Nanobody edits against a roadblock-type dynein light chain

The target is the roadblock-type dynein light chain of Cryptococcus neoformans var. grubii.

Target sequence: MQSAPEVETTLARLSTYRNIRGVMVLTRTRHTADTSNTSDTAVLQTTGTVFEGDGGKRYASAVESIVGGVTKALKECDESDEPKFMRIRTKKHELIITPDDKYVLVVLQDPGQ

Starting nanobody, numbered sequentially along the chain: QVQLVESGGGLVQAGGSLRLSCAASGNIGIINIMGWYRQTPGSQRELVATILTIGNYLAGNTNYVDSVKGRFTISGDNAKNTVYLQMSSLKPEDTAVYYCNLEQFNLRVLEAYDYWGQGTQVTVSS

Computed backbone of the complex, before any changes:
């Protein structure tokens, strides 16, 4: 389990940028991309009020669903492919998702110009 | 692992402009904070401007020290792993050694690494 002080320091530094609304680090479950019920146990660290409490759980669940759905779709095109970087512009924000083998970094930020 | 090469410093008259460049090479991860700090003799390094990069996304995630807002602009060319500082309306108070910095966030081990350039002198004459 990796919840060292260095993770907290890293998230704090990312959160100093004025457009950043929150940063979240998720641990990955290796077995399923579509498991929505691992949100609570999947969240390693957060910053930002948007990710406190139920907000954090909802975003973690949403991110797991997005990564799982994108992974499944990409595998239909190339079975050896996987997502490494996603930027999703919504009506209110931008959601950036960077999956890695063990962790997923999630950034919610204001849209840039 | 990462090397930073600064260029663009020099001597300029007050009111003038300079453009600093910092090219990064080596193992640049996906998540980086790049930018410049400056230092005058007898003082600690002061943040000037930084930009957050996540993959190829550079826009909108910048920080500036108050004394340079509106005069300095940080930007990047992600294809070249290069960050620029456009310095305009220069003042003698901007005279300093400017150091490029890259802070890399390695998600595999959840650690951050700092890399520094050797510095480039900017001198603004009155």
């Amino acid at each position: 389990m990796q919840s060292a002080p260095e993770v907290e320091t890293t998230l704090a530094r990312l959160s100093t940028y004025r457009n950043i609304r929150g940063v979240m680090v998720l641990t990955r479950t290796r077995h399923t991309a579509d498991t929505s019920n691992t949100s609570d146990t999947a969240v390693l660290q957060t910053t930002g009020t948007v990710f406190e409490g139920d907000g954090g759980k909802r975003y973690a669940s949403a991110v797991e669903s997005i990564v799982g759905g994108v992974t499944k779709a990409l595998k239909e095109c190339d079975e050896s492919d996987e997502p490494k970087f996603m930027r999703i512009r919504t009506k209110k924000h931008e959601l950036i998702i960077t999956p890695d083998d063990k962790y997923v970094l999630v950034v919610l930020q204001d849209p840039g110009q | 692992q990462v090397q930073l090469v600064e260029s663009g410093g020099g001597l300029v008259q007050a009111g003038g402009s300079l453009r600093l460049s910092c090219a990064a090479s080596g193992n640049i991860g996906i998540i980086n904070i790049m930018g410049w700090y400056r230092q005058t003799p007898g003082s600690q390094r002061e943040l000037v401007a930084t930009i957050l990069t996540i993959g190829n996304y550079l826009a909108g995630n910048t920080n500036y020290v108050d004394s340079v807002k509106g005069r300095f602009t940080i930007s990047g060319d992600n294809a070249k792993n290069t960050v620029y500082l456009q310095m305009s309306s220069l003042k003698p108070e901007d005279t300093a050694v400017y150091y490029c910095n890259l802070e890399q966030f390695n998600l595999r081990v959840l650690e951050a690494y700092d890399y520094w350039g050797q510095g480039t002198q900017v001198t603004v004459s009155s």

All structures and binding effects here are model predictions, and experiments might show something different.

Mutant 1. Any predicted binding penalty from Y57N and L107N in the starting binder? Prediction: None; it's a bonus. In CDR3, residue 107 trades contact with target L105 for hydrogen bonds to target T98, including its backbone, which may compensate for the lost hydrophobic surface. In CDR2, N57 still rests against target R87 but lacks the tyrosine's hydrogen bond to target E94. Both edits enter the parent sequence, the best design so far and the basis for each comparison.

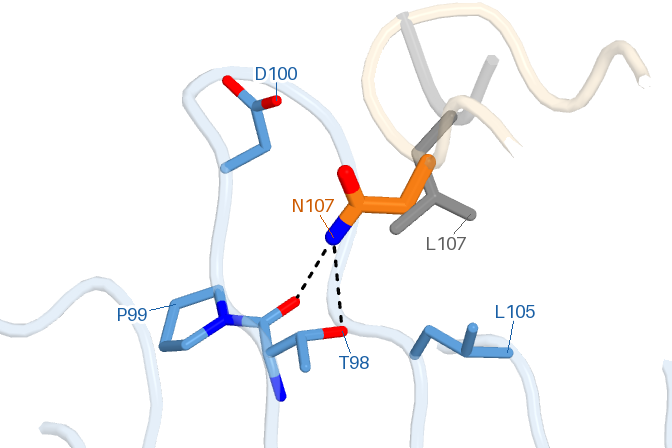
L107N near target T98, D100 and L105, with the old side chain gray, the new one orange and target residues blue. Each close-up shows one of several predicted models, with close polar atoms joined by dashes; some don't hold up in repeat predictions, and the text doesn't count them.

Mutant 2. True or false: I30L and I54S would boost the binder's predicted affinity. Prediction: False; it drops sharply, and no reliable pose emerges. In the parent sequence, I30 of CDR1 lies against target F85 and T98, while I54 of CDR2 covers target I96. Serine is probably too small and polar to replace that cover, though I30L may also contribute.

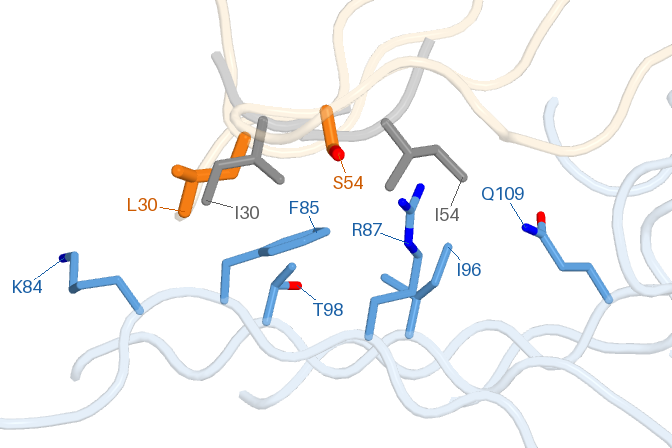
I54S and I30L near target F85, R87, I96 and T98.

Mutant 3. Should I expect I33V and E103D to leave binding intact, or change it? Prediction: Change it, much for the worse, with the binder's placement uncertain. Binder I33 in CDR1 normally touches target Y17, and binder E103 in CDR3 forms a salt bridge with target R13. Each edit keeps the chemistry but removes a carbon, so lost reach is a possible cause.

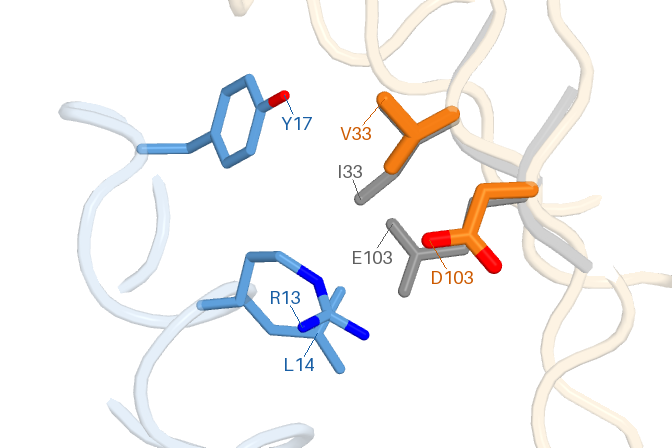
I33V and E103D near target R13, L14 and Y17.

Mutant 4. Do L52Y and R108Y carry a predicted binding penalty? Prediction: Yes, a penalty. In CDR2, Y52 keeps leucine's contacts with target Y17 and I20, reaches target L14, and hydrogen-bonds to target N19 and Q109. In CDR3, however, Y108 only grazes target D100, where arginine makes a salt bridge. Losing that charge pair may outweigh the additions.

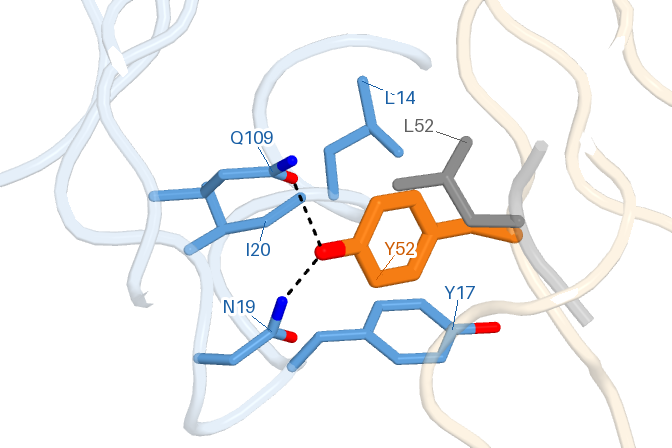
L52Y near target L14, Y17, N19, I20 and Q109.

Mutant 5. True or false: T50I and L110G would raise computed affinity. Prediction: False; it falls steeply, and the model cannot settle on a complex. Isoleucine lacks the hydroxyl with which CDR2's T50 can hydrogen-bond to target Y17. Glycine removes the CDR3 leucine side chain that sits against target V7, V25 and Y103. Either loss could matter.

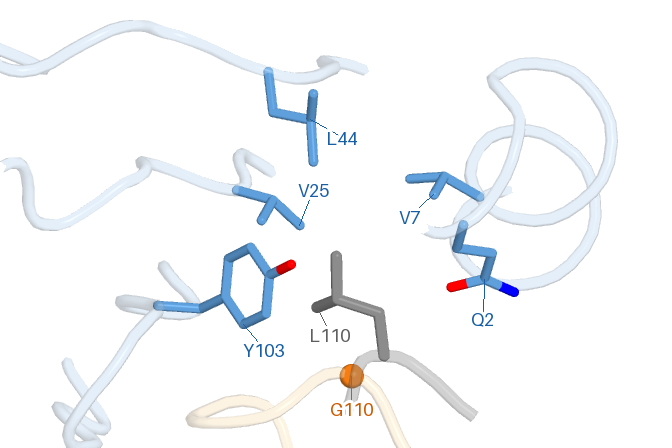
L110G, overlaid on the parent sequence's pose, near target V7, V25 and Y103.

Mutant 6. Should I expect binding to hold steady or shift with T50H and F105Q? Prediction: It shifts for the worse. Binder H50 preserves the hydrogen bond to target Y17. But where CDR3's F105 spans target T10 and L105, glutamine only brushes T10, suggesting that this spot prefers a nonpolar group. Nearby, binder N107 loses its hydrogen bonds and binder R108 its salt bridge.

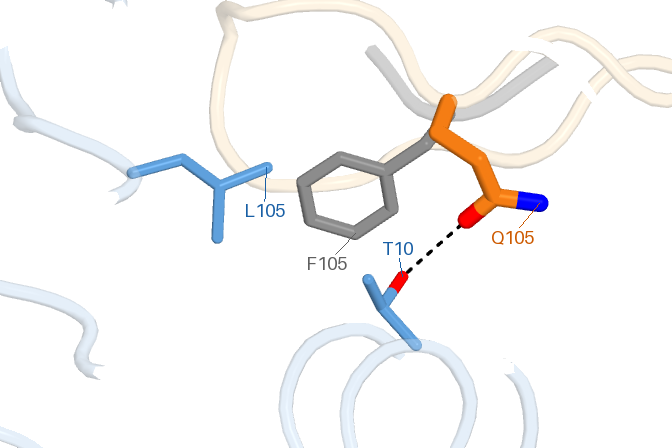
F105Q near target T10 and L105.

Mutant 7. Any cost to modelled binding from N107D and L110F? Prediction: Yes, there is a cost. Binder D107 gives up the hydrogen bonds to target T98 and puts a negative charge beside target D100, where repulsion is likely. Binder R108 also loses its salt bridge to that aspartate. Binder F110 keeps target V7 and Y103 but exchanges V25 for L44.

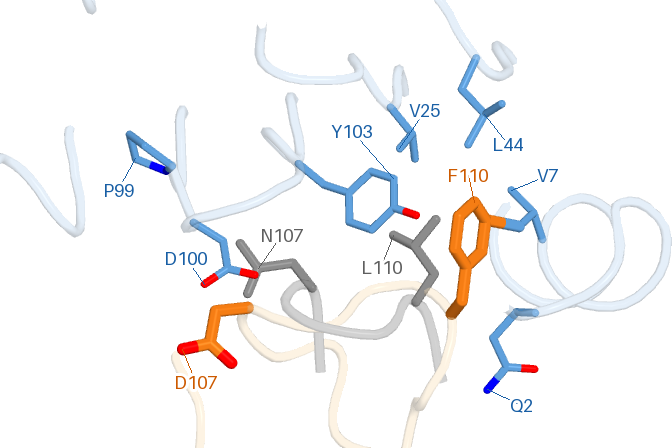
L110F and N107D near target V7, V25, L44, D100 and Y103.

Mutant 8. True or false: I54Y, N107M and R108Y would strengthen predicted binding. Prediction: False; it weakens. Binder Y54 keeps target I96 and gains target F85 and a hydrogen bond to Q109, but loses its backbone bond to target R87. Binder M107 swaps hydrogen bonding for contact with target Y103 and L105. Binder Y108 touches target D100 without a salt bridge. The new contacts apparently fail to repay these polar losses.

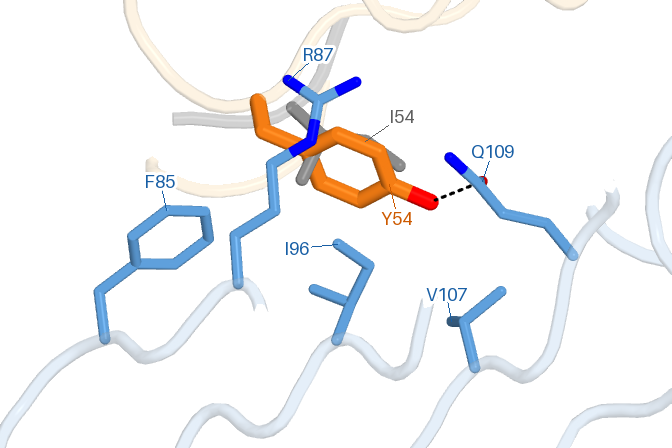
I54Y near target F85, R87, I96 and Q109.

Mutant 9. Should I expect T50Y and L110H to preserve binding, or alter it? Prediction: Alter it, greatly for the worse, leaving no dependable pose. Tyrosine may be too bulky for binder T50's place beside target Y17. Histidine brings a polar ring to the largely hydrophobic patch of target V7, V25 and Y103, which probably suits binder L110 better.

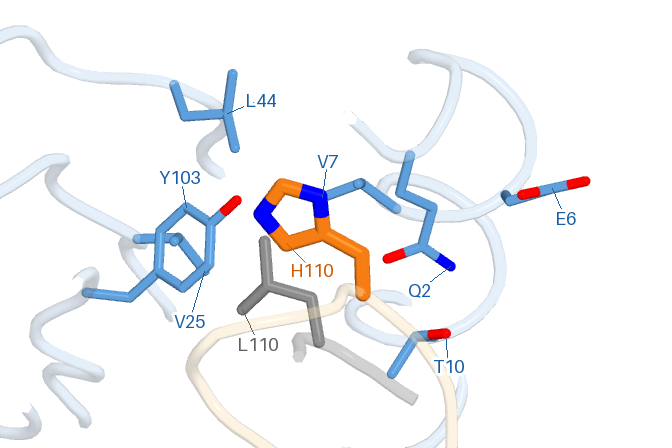
L110H, overlaid on the parent sequence's pose, near target V7, V25 and Y103.

Mutant 10. Any predicted penalty from L52F, I54F and F105S? Prediction: Yes, a heavy one, and the docking becomes uncertain. Rigid rings replace the CDR2 side chains that meet target Y17, I20 and I96, while serine strips away the CDR3 ring that covers target T10 and L105. Crowding, lost hydrophobic contact or both could be responsible.

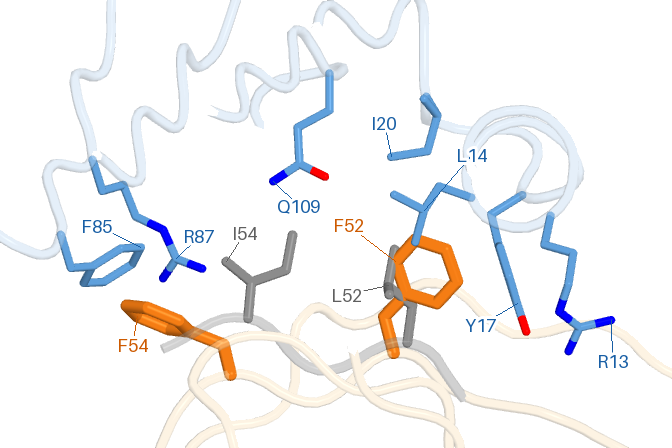
I54F and L52F, overlaid on the parent sequence's pose, near target Y17, I20, F85 and R87.

Mutant 11. True or false: I31R, I33V and N107T would improve modelled affinity. Prediction: False; it declines severely, with no trustworthy complex. Arginine puts a charge where CDR1's I31 meets the hydrophobic target L105. Valine shortens binder I33's reach toward target Y17, and threonine may not reproduce binder N107's hydrogen bonds to target T98. Their separate effects are unknown.

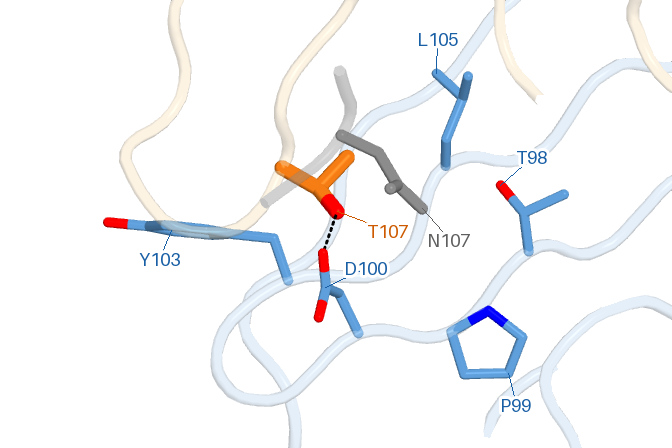
N107T near target T98, D100, Y103 and L105.

Mutant 12. Should I expect I54G and F105Y to leave binding as it is? Prediction: No; they make it far worse, and the binder's position is unresolved. Glycine removes the side chain covering target I96 and may loosen the backbone that bonds to target R87. Tyrosine adds a hydroxyl to the binder ring beside target T10 and L105, where it may be hard to accommodate.

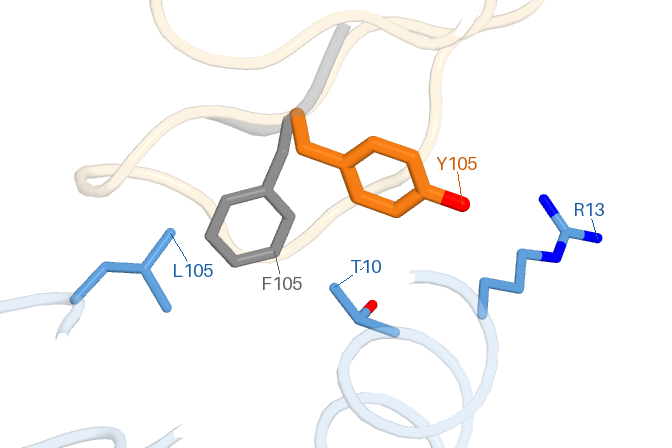
F105Y near target T10, R13 and L105.

Mutant 13. Do I33D and L110T bring a computed binding penalty? Prediction: Yes, they do. Binder D33 stays against target Y17, adding a hydrogen bond to it and a salt bridge to target R13. The smaller binder T110 retains target V7 and Y103 but loses V25 and the backbone bond to target Q2. That loss, or the cost of taking aspartate out of water, may cancel the gains.

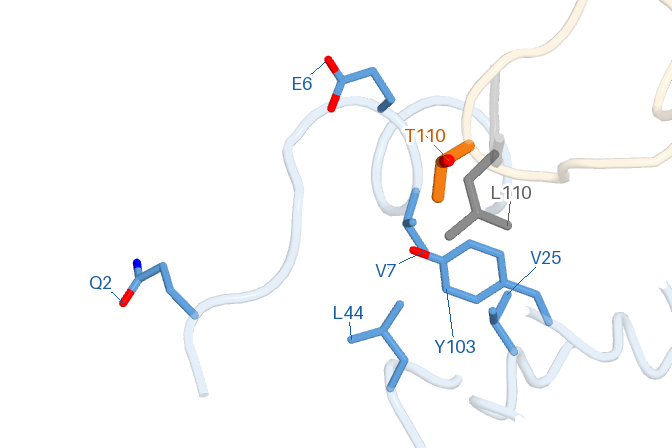
L110T near target Q2, V7, V25 and Y103.

Mutant 14. True or false: I30T, I31V and I33L in CDR1 would boost predicted affinity. Prediction: False; affinity goes down. Binder T30 keeps target T98 but loses F85, binder V31 adds target L14 to L105, and binder L33 stays on target Y17. Elsewhere, binder L110 slips off target V25. With gains and losses mixed, the contacts offer no clear explanation.

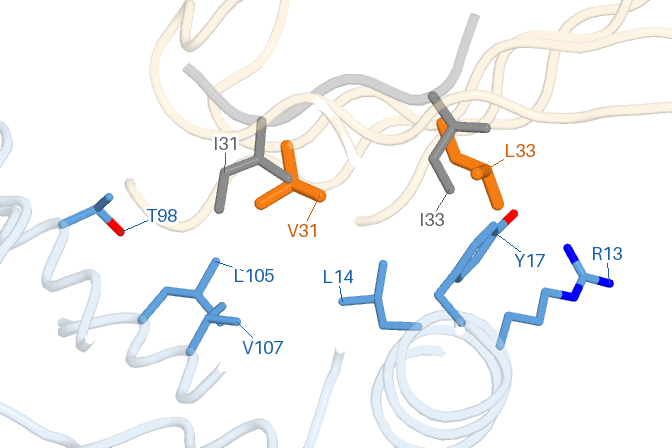
I31V and I33L near target L14, Y17 and L105.

Mutant 15. Should I expect I54L, F105L and N107I to leave binding intact, or change it? Prediction: Change it, for the better. Binder L54 keeps target I96, though not the backbone bond to R87. The binder's new L105 keeps target L105 but releases T10. Binder I107 trades hydrogen bonds to target T98 for packing along the target strand at Y103, V104 and L105. Branched aliphatic side chains seem to fit well together here, and all three edits join the parent sequence.

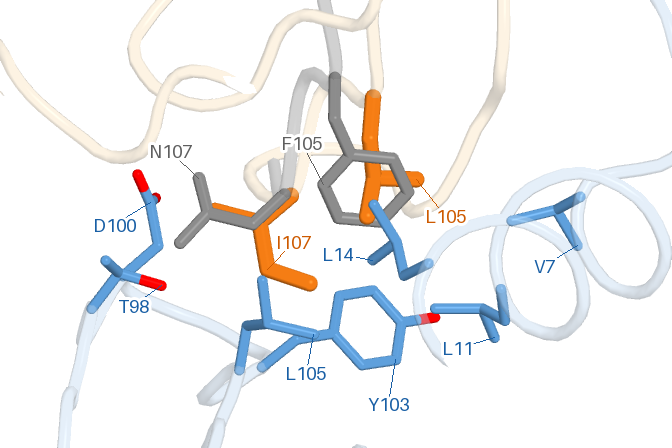
N107I and F105L near target L14, T98, Y103 and L105.

Mutant 16. Any predicted binding penalty from I51L, E103D and I107T? Prediction: Yes, a penalty. Residue 51 in CDR2 hardly reaches target Y17 in either form. Binder D103 preserves the salt bridge to target R13 and the hydrogen bond to T10, but leaves P5. Binder T107 keeps target L105 while losing Y103 and V104, so reduced packing is a plausible cause.

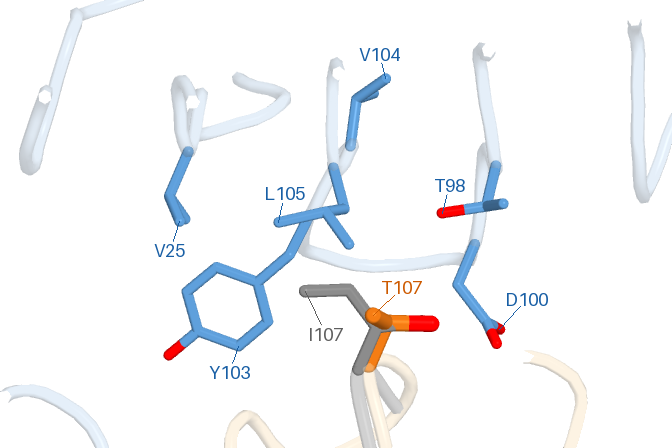
I107T near target Y103, V104 and L105.

Mutant 17. True or false: G55Y, R108Y and A112L would increase computed affinity. Prediction: False; it falls a long way. In CDR2, Y55 rests on target F85, which glycine only skims. Binder Y108 forfeits the salt bridge to target D100. In CDR3, L112 meets target R13 instead of P5 and T10, and binder E103 loses its hydrogen bond to target T10. The added bulk may displace this loop.

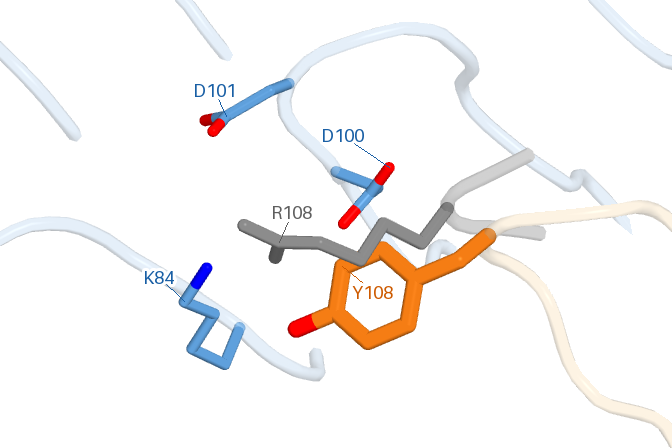
R108Y near target K84, D100 and D101.

Mutant 18. Should I expect T50M and E103Y to maintain binding, or change it? Prediction: Change it, for the worse. Binder M50 loses threonine's hydrogen bond to target Y17 and makes only glancing contact. Binder Y103 lies against target T10 and R13, keeping the hydrogen bond to T10 but giving up the salt bridge. This mutant alone cannot show which loss matters.

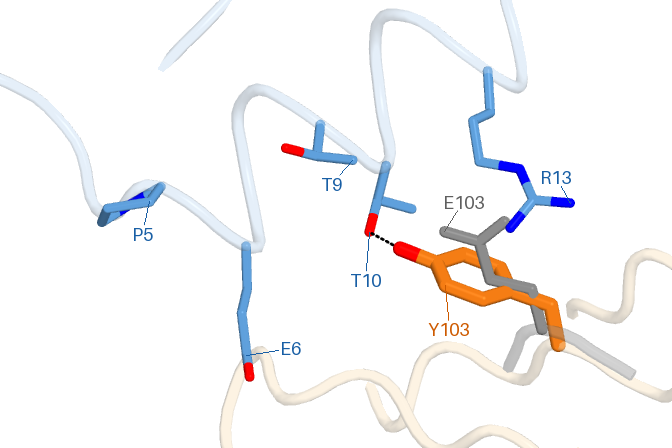
E103Y near target P5, T10 and R13.

Mutant 19. Any predicted binding penalty from T53N and E103Y? Prediction: None; it's a bonus. Residue 53 in CDR2 has no lasting target contact before or after. Binder Y103 drops glutamate's contacts with target P5 and T10 and leans on target R13, perhaps replacing the salt bridge with a cation–π interaction. Binder L54 regains the backbone bond to target R87, while binder L105 moves from target L105 to T10. Since mutant 18 shares E103Y, T50M looks like the liability there, although T53N could help indirectly here. Both edits are kept.

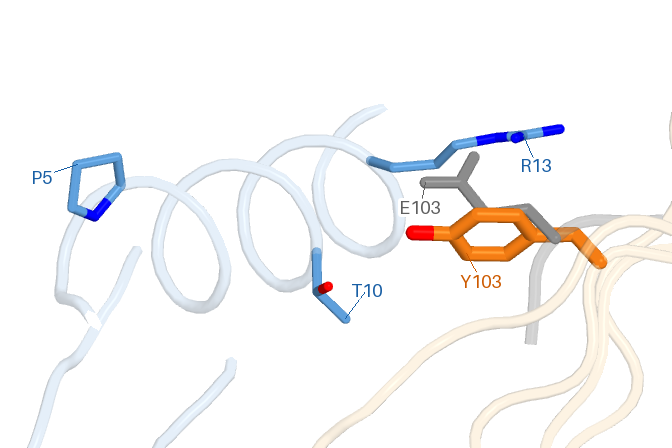
E103Y near target P5, T10 and R13.

Mutant 19 is the best design overall, with a confidently modelled interface and far better predicted binding than the start. Its net edits are T53N, I54L, Y57N, E103Y, F105L and L107I.

Final sequence: QVQLVESGGGLVQAGGSLRLSCAASGNIGIINIMGWYRQTPGSQRELVATILNLGNNLAGNTNYVDSVKGRFTISGDNAKNTVYLQMSSLKPEDTAVYYCNLYQLNIRVLEAYDYWGQGTQVTVSS

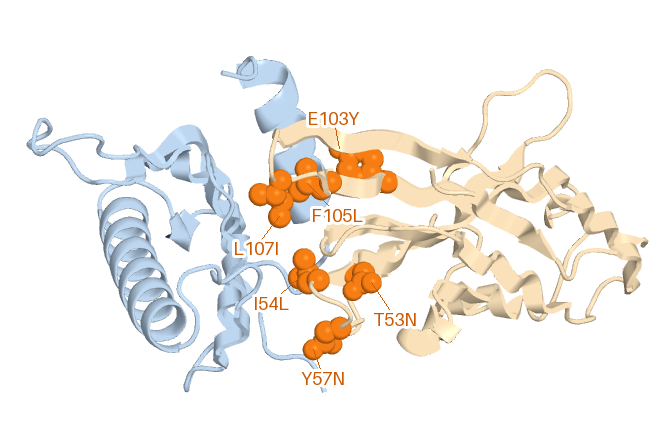
The whole final complex, with the target pale blue, the binder pale orange and side chains that differ from the start as orange spheres.

Every mutant combines edits, so preferences at single positions remain inferences. The predictions favor medium-sized aliphatic side chains over the target's strands: binder I31 and I107 on target L105, binder L54 on target I96 and V107, and binder L110 on target V25 and Y103. Binder I30 adds contact with target F85.

Around target Y17, they favor packing from binder I33 and L52 and a hydrogen bond from the small T50, supported by framework N61 and N63. On the target's helix, binder L105 meets T10, and binder Y103 can meet R13 without a negative charge. Binder N57 suffices beside target R87, and arginine remains the preferred residue at binder 108 beside target D100, although the final model shows contact there without a salt bridge.

The predictions argue against negative charge near target D100, tiny or aromatic residues at binder 54, polar residues at binder 105, tyrosine at binder 108, and replacing binder I33, T50 or L110. They favor side chains that fit the existing surface over those that simply add contacts.